Side-chain swaps in a nanobody against an Enterococcus VRR-NUC domain protein

The starting design, a 124-residue nanobody (VHH), had no well-defined position on its target, a VRR-NUC domain-containing protein from Enterococcus. All structures and outcomes described here were computed, and none was verified by experiment.

Target sequence: MILEKDVESYFKKQIEKKGAWCPKWESPGTRGVPDRLVFLPEGRITVVEMKRPKGGVVSKSQKKIAEKLRDLGHSVWHCYSKEEADWLINTFEEMGWLQ

Starting nanobody: QVQLVESGGGLVQAGDSLRLACAASGITSSIDEMGWFRQAPGKEREYIARIQVRGGRTYYADSVKGRYTISRDNAKNTAYLQMNSLKPEDTANYYCAALALVETGGRYYRKLYWGQGTQVTVSS

Co-folded model of the target and the binder:
Amino acid sequence: MILEKDVESYFKKQIEKKGAWCPKWESPGTRGVPDRLVFLPEGRITVVEMKRPKGGVVSKSQKKIAEKLRDLGHSVWHCYSKEEADWLINTFEEMGWLQ
Amino acid sequence: QVQLVESGGGLVQAGDSLRLACAASGITSSIDEMGWFRQAPGKEREYIARIQVRGGRTYYADSVKGRYTISRDNAKNTAYLQMNSLKPEDTANYYCAALALVETGGRYYRKLYWGQGTQVTVSS
């Protein structure tokens, strides 16, 4: 069984190999922030929400935070598997955020 | 789903300017970013520029910084790429891309939609 923490650990490891820094985002007093901040080369920052492969759903508070971030021009990425982590990192490379 | 149609390509001389357009249709409210990429024969696809739909923030690859400007007409769901001081090395097939948020079965995905491309040829 693949847990959310397994997907999260894989994503962090893989993206940091590409020159990013991927610390956990903790915000006491604010529910629903994405799991990870992703600091990318050239001053770029994005955020990633990790979900377990089976039964992972975006909560109401997570939707509210994601909408707020989107309204401010920040994308919230969702990652449900190691395969999606690979896809997401490749997408960042295609967009010119990573090498 | 989203469909993208590029236009404005053609044959120009070095030093000329050219303006590309990318019109988006379909579920355009799902689009968070639009951008331009190019691919010369035998080479990998190269990122050029992108623009965030909300807030209008722009990003450029170093290879085109200072020469290209991306903009967007929100009412028309159209992104533009103004290309100045063109060089023969800018010769390529130029593709529009749109990054959209898609929800299916309670899951959220990002999907990158591509246009068919428009050819730009810069002669010396």

Numbering runs sequentially along each chain rather than by an antibody scheme. Residues belong to the nanobody unless marked as the target's.

1. S29E and D32W in CDR1, Y59F in CDR2 and R107A in CDR3 together gave a predicted regression from the starting design. Neither this mutant nor its parent settled on the target, so no contact explained the difference.

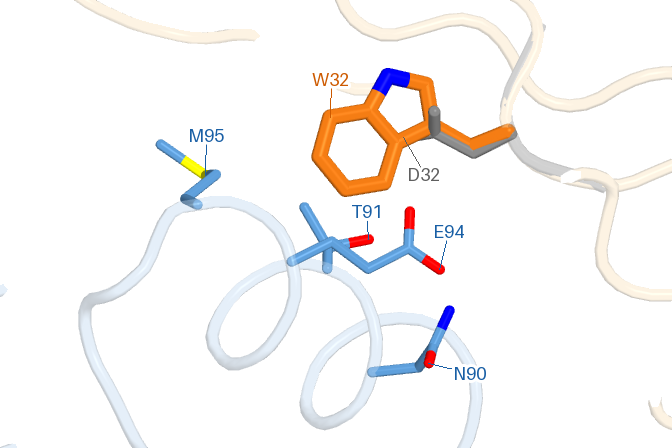
D32W near target Thr91, Glu94 and Met95, with the old binder laid onto the new pose; close-ups show old side chains in gray, new ones in orange and target residues in blue. Throughout, dashed lines are the polar contacts of just the one model drawn; the text counts only contacts that most of the models share.

2. L99Y was harmful to predicted binding. It replaced an aliphatic CDR3 side chain with a larger aromatic one, and the nanobody's placement remained uncertain.

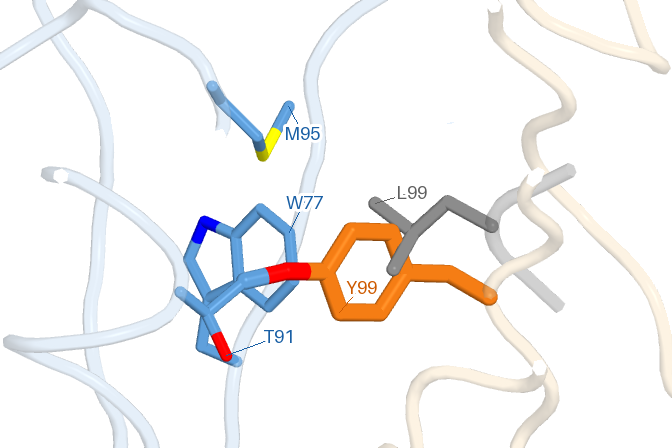
L99Y with target Trp77, Thr91 and Met95.

3. With R107L, the modelled interaction was undermined. CDR3 gave up a positive charge and hydrogen-bond donors, but there was no reliable pose in which to trace the effect.

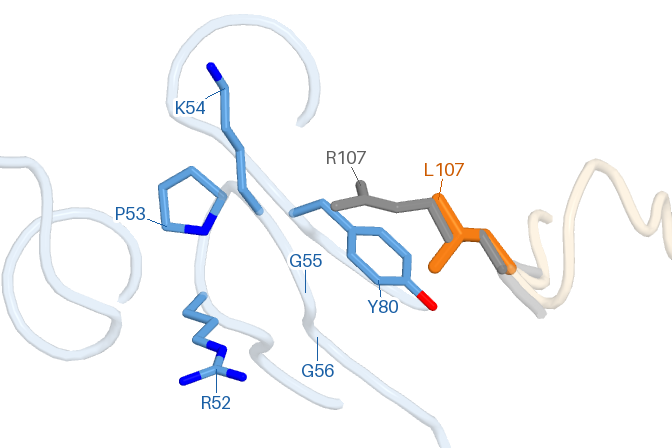
R107L with target Pro53, Gly56 and Tyr80.

4. I31F, D32N and E33D in CDR1, with L99Q in CDR3, were a predicted step back. The swaps added a ring, removed a charge, shortened an acid and made position 99 polar, without producing a defined interface.

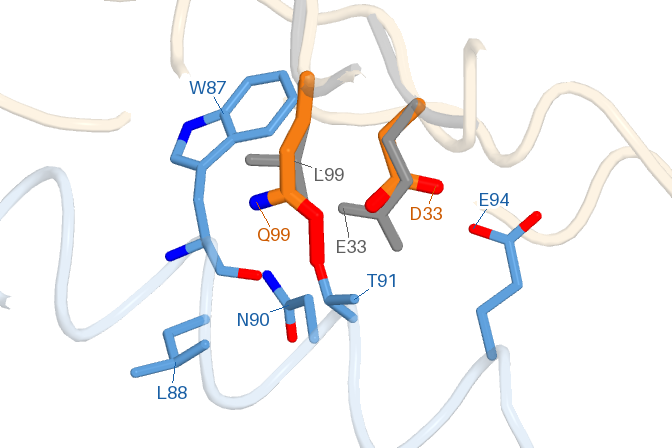
L99Q and E33D near target Trp87 and Thr91, with the old binder laid onto the new pose.

5. The CDR3 swaps G106L, Y108R, Y109K and R110D were detrimental to predicted binding. The loop lost a flexible glycine and two aromatic rings, and the mutant again found no clear position.

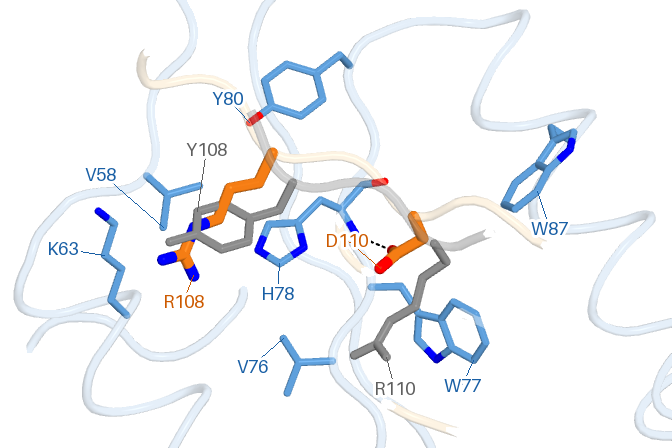
Y108R and R110D with target Val58, Trp77 and His78.

6. Under D32H in CDR1 and R50Q in CDR2, the computed interaction was weakened. Two charged side chains became largely neutral, and the pose stayed unresolved. The starting design remained the best design so far.

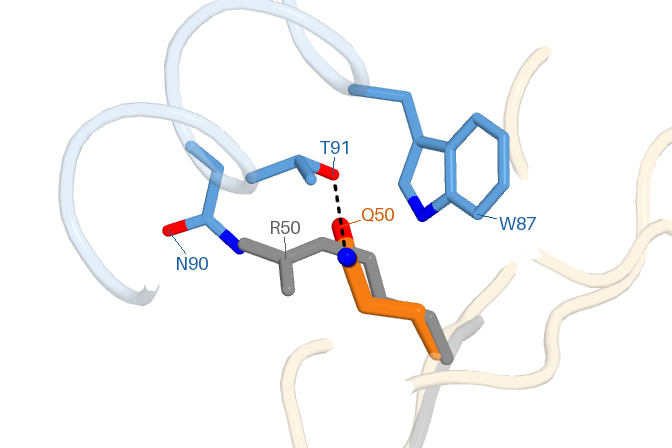
R50Q near target Trp87 and Thr91, with the old binder laid onto the new pose.

7. R54N in CDR2 was a large predicted improvement and became the best design so far. A defined pose appeared, with Asn54 hydrogen-bonding to the backbone of target Arg70 and resting against target Asp71. A short, neutral amide plausibly suited this helix, which presents both charges side by side.

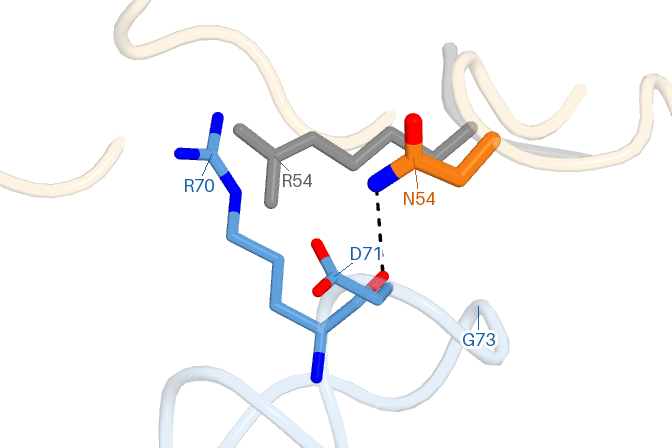
R54N with target Arg70, Asp71 and Gly73.

8. For predicted binding, L101Y in CDR3 was harmful. Leu101 had made no consistent contact with the target, yet with tyrosine there the nanobody lost its defined pose. The contacts did not reveal why.

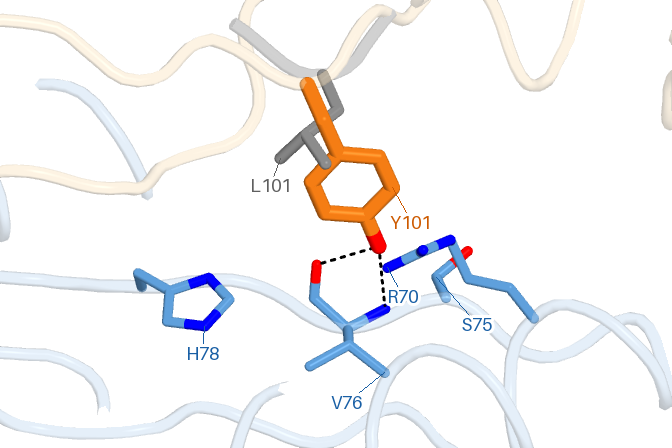
L101Y with target Arg70 and His78.

9. Due to R110N in CDR3, the modelled interaction was undermined. Arg110 had lain against target Ser75 and Trp77 and hydrogen-bonded to the target's Val76 backbone. Asn110 kept the target Trp77 contact, but otherwise touched target Trp87 and bonded to the target's His78 backbone. The shorter side chain probably covered the Ser75–Val76 stretch of the target less well.

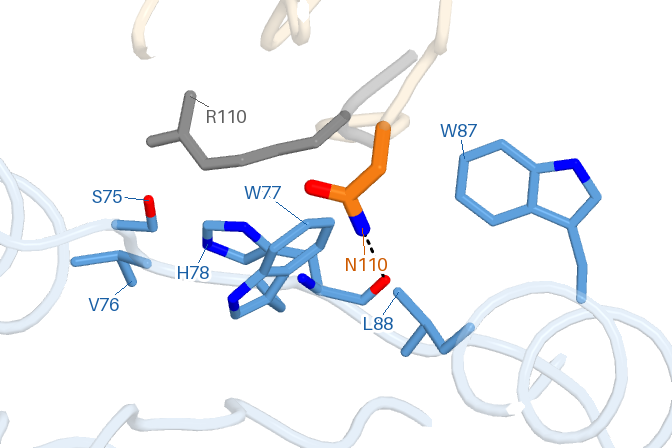
R110N with target Ser75, Val76, Trp77, His78 and Trp87.

10. N54E marked a large predicted regression from the best design so far. The pose dissolved, and with it the hydrogen bond from Asn54 to the target's Arg70 backbone. Glutamate cannot donate such a bond from its side chain, and it may also have been repelled by target Asp71.

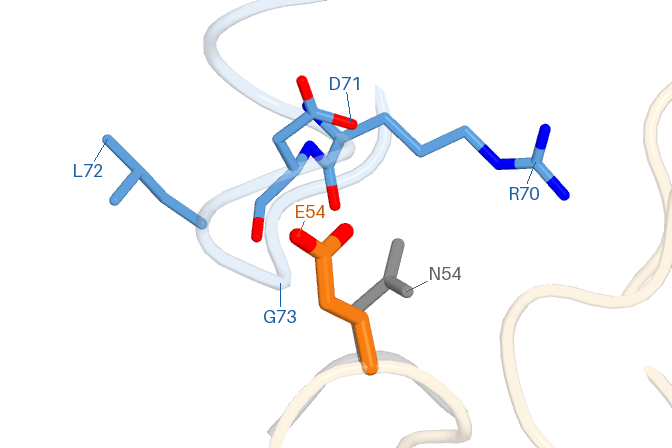
N54E laid onto the earlier design's pose, with target Arg70 and Asp71.

11. D32R and E33K in CDR1, with R107E and R110N in CDR3, were very harmful to predicted binding. No stable placement remained. Asp32 had formed a salt bridge with target Arg70, and Arg107 another with target Glu84, so both reversals would have set like charges together. Glu33 had only grazed the target, and R110N had already done poorly alone. The individual shares could not be separated.

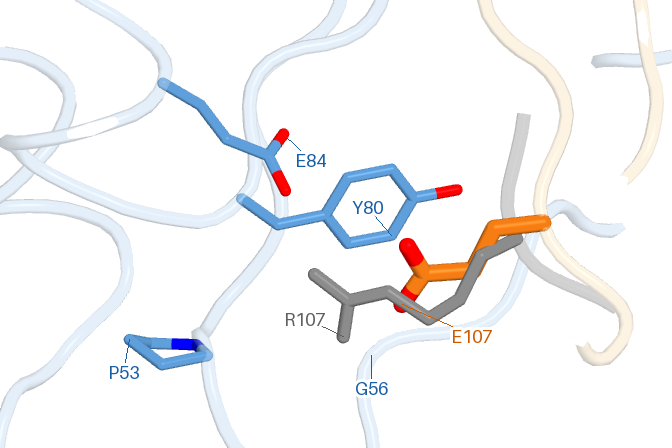
R107E laid onto the earlier design's pose, with target Pro53, Tyr80 and Glu84.

12. With N54R in CDR2 and L101Y, R110Y and L112F in CDR3, the modelled interaction was reinforced, and this mutant became the best design so far. Tyr101, in place of a disengaged leucine, lay against target Arg70 and His78 and hydrogen-bonded to the latter. Tyr110 kept the arginine's contacts and added packing on target Val76. Phe112 met target Trp87 and Thr91, whereas Leu112 had touched target Met95. Elsewhere, framework Arg45 and Tyr47 engaged target Glu94, and Arg50 bonded to the target's Met95 backbone, while contacts from Phe37 to target Met95 and from Arg50 to target Trp97 lapsed.

The three rings probably suited this partly aromatic surface, although none could be credited alone. The restored Arg54 was tolerated against target Asp71 despite the like charge of target Arg70 nearby. Together with the earlier setback from L101Y alone, this suggested that a swap's effect depended on the rest of the design.

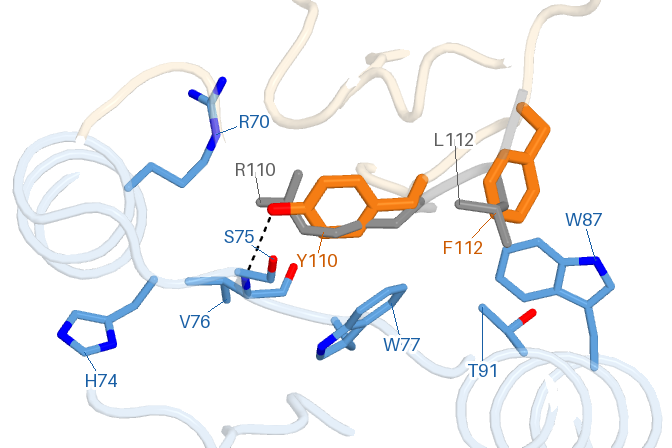
R110Y and L112F with target Ser75, Val76, Trp77, Trp87 and Thr91.

13. K111Y in CDR3 was a large predicted step back. Lys111 had no lasting target contact, and Tyr111 only brushed target Trp87. Gln52, Arg57 and Arg107 gained contacts with target Gly73, Leu72 and Val57, respectively, but Tyr47 left target Glu94 and Met95, and Arg50 lost its backbone hydrogen bond. Loosening that hold on the target helix may have outweighed the gains.

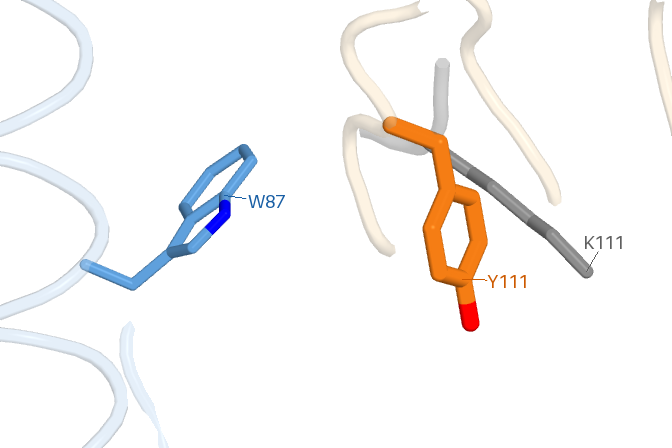
K111Y with target Trp87.

14. The CDR3 swaps R107Y and Y110E were strongly detrimental to predicted binding. The nanobody adopted a different pose. Arg107 had bonded to the target's Pro53 backbone, lain on target Tyr80 and paired with target Glu84, whereas Tyr107 sat against target Val58, Lys63 and Ala66. Glu110 made backbone hydrogen bonds with target Val76 and His78 and still touched target Trp77, but lacked the tyrosine's packing on target Ser75 and Val76. Either swap could have driven the loss.

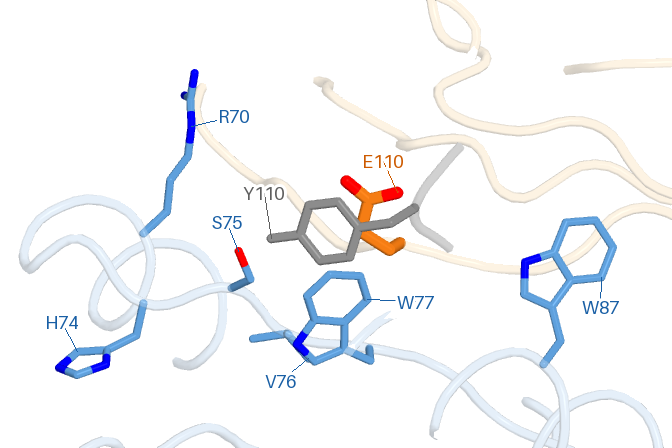
Y110E with target Ser75, Val76 and Trp77.

15. Due to Y101D and Y110R in CDR3, the computed interaction was severely undermined. Asp101 formed a salt bridge with target Arg70 but gave up the ring's packing and its hydrogen bond to target His78. Arg110 still covered target Ser75 to Trp77, but lost the backbone bond and brought its charge close to target Arg70. The pose shifted, trading contacts of Arg45, Tyr47 and Arg50 with target Glu94 and Met95 for new packing on target Met95 and Trp87. The salt bridge apparently could not compensate for these losses.

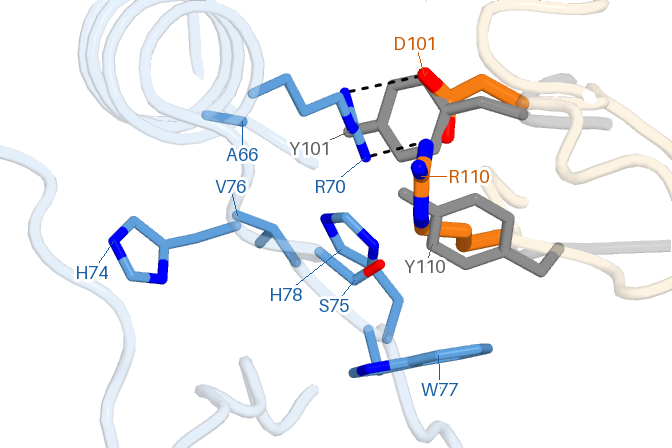
Y110R and Y101D with target Arg70, Val76, Trp77 and His78.

16. R54L in CDR2 and G106W in CDR3 gave a large predicted regression. The mutant had no dependable pose. Gly106 had made a backbone-to-backbone hydrogen bond with target Val58, a close approach that tryptophan might obstruct, while leucine offered no polar partner for target Asp71. Neither explanation was tested alone.

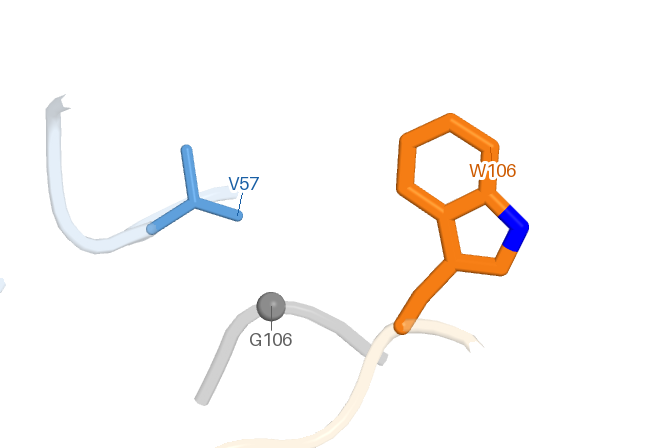
G106W laid onto the earlier design's pose, with target Val57.

17. For predicted binding, R107Y and F112Q in CDR3 were very harmful. The defined pose disappeared. Tyrosine could not reproduce the salt bridge from Arg107 to target Glu84, and glutamine removed the ring that had lain on target Trp87 and Thr91, so both ends of the CDR3 contact surface may have suffered.

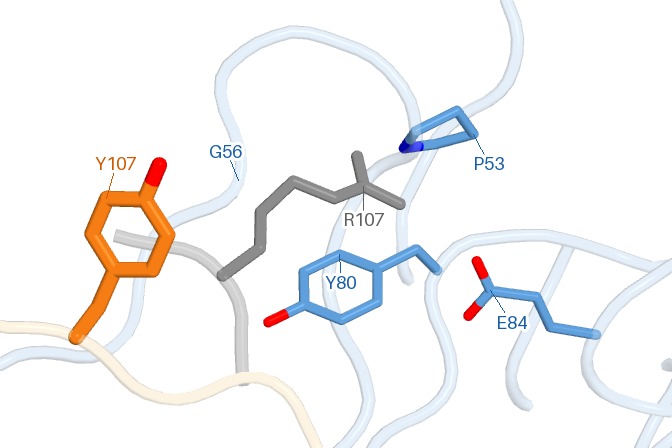
R107Y laid onto the earlier design's pose, with target Pro53, Tyr80 and Glu84.

18. With E33F in CDR1, R50A and R57E in CDR2 and Y108G in CDR3, the modelled interaction was greatly weakened. The nanobody no longer settled in one place. Glu33 and Arg57 had been marginal contacts, but Arg50 had held target Met95, and Tyr108 had packed against target Val58, Lys63 and His78. Removing those two large side chains was a likely, though unisolated, cause.

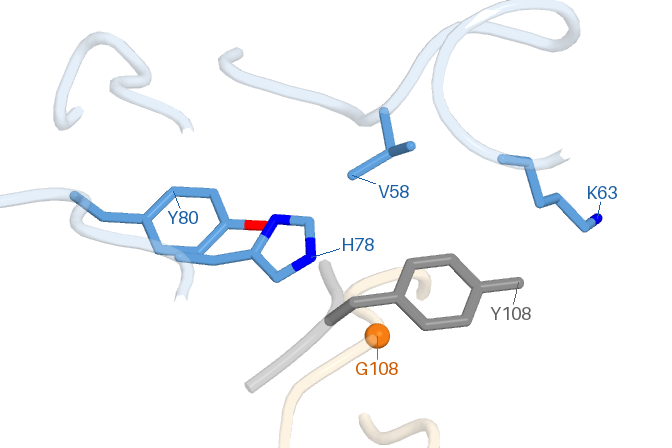
Y108G laid onto the earlier design's pose, with target Val58, Lys63, His78 and Tyr80.

19. Q52N and G55S in CDR2 were a predicted improvement on the best design so far and were kept. Asn52 retained the glutamine's hydrogen bond to the target's Gly73 backbone and also packed against that residue. Ser55 lightly touched target Leu72 and Gly73, where glycine had made no regular contact. The pair may have fitted CDR2 more snugly against this turn.

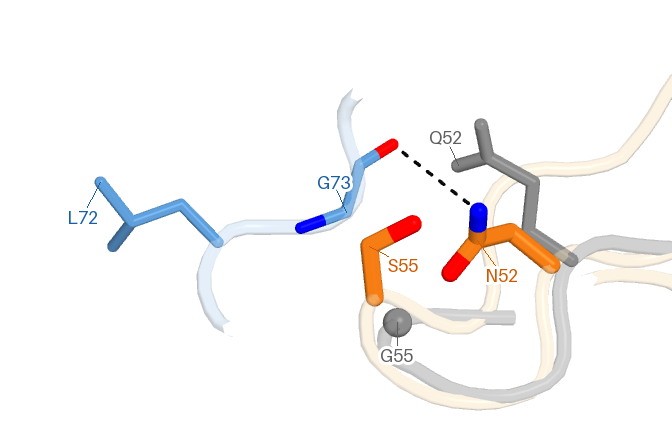
Q52N and G55S with target Leu72 and Gly73.

Mutant 19 was the best design overall, with a confidently modelled interface and far better predicted binding than the start. It carried Q52N, G55S, L101Y, R110Y and L112F, and position 54 had returned to arginine.

Final nanobody: QVQLVESGGGLVQAGDSLRLACAASGITSSIDEMGWFRQAPGKEREYIARINVRSGRTYYADSVKGRYTISRDNAKNTAYLQMNSLKPEDTANYYCAALAYVETGGRYYYKFYWGQGTQVTVSS

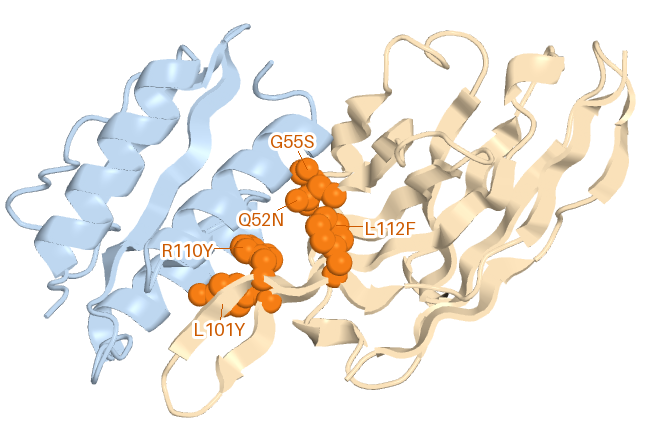
The whole final complex, with the target in pale blue, the nanobody in pale orange and side chains that differ from the start as orange spheres.

The predictions favored a largely aromatic CDR3 spread over the target's Trp77–His78 strand and its surroundings. Tyr101 covered target Arg70 and His78, Tyr108 target Val58, Lys63 and His78, Tyr110 target Ser75 to Trp77, and Phe112 target Trp87 and Thr91, with Leu99 also on target Trp77. Exposed target backbone was met by hydrogen-bonding partners: Gly106 at Val58, Arg107 at Pro53 and Gly56, Asn52 at Gly73 and Arg50 at Met95. Salt bridges joined Asp32 to target Arg70 and Arg45 to target Glu94, while Tyr47 and Tyr59 packed on target Met95. Beside target Asp71, position 54 accommodated asparagine or arginine, depending on context.

The predictions disfavored glutamate at 54, asparagine at 110 and tyrosine at 111, each tested alone. Less certainly, because the swaps came in groups, they argued against bulk at 106, reversing the charge at 32, replacing Arg50 or Arg107, and removing the CDR3 rings.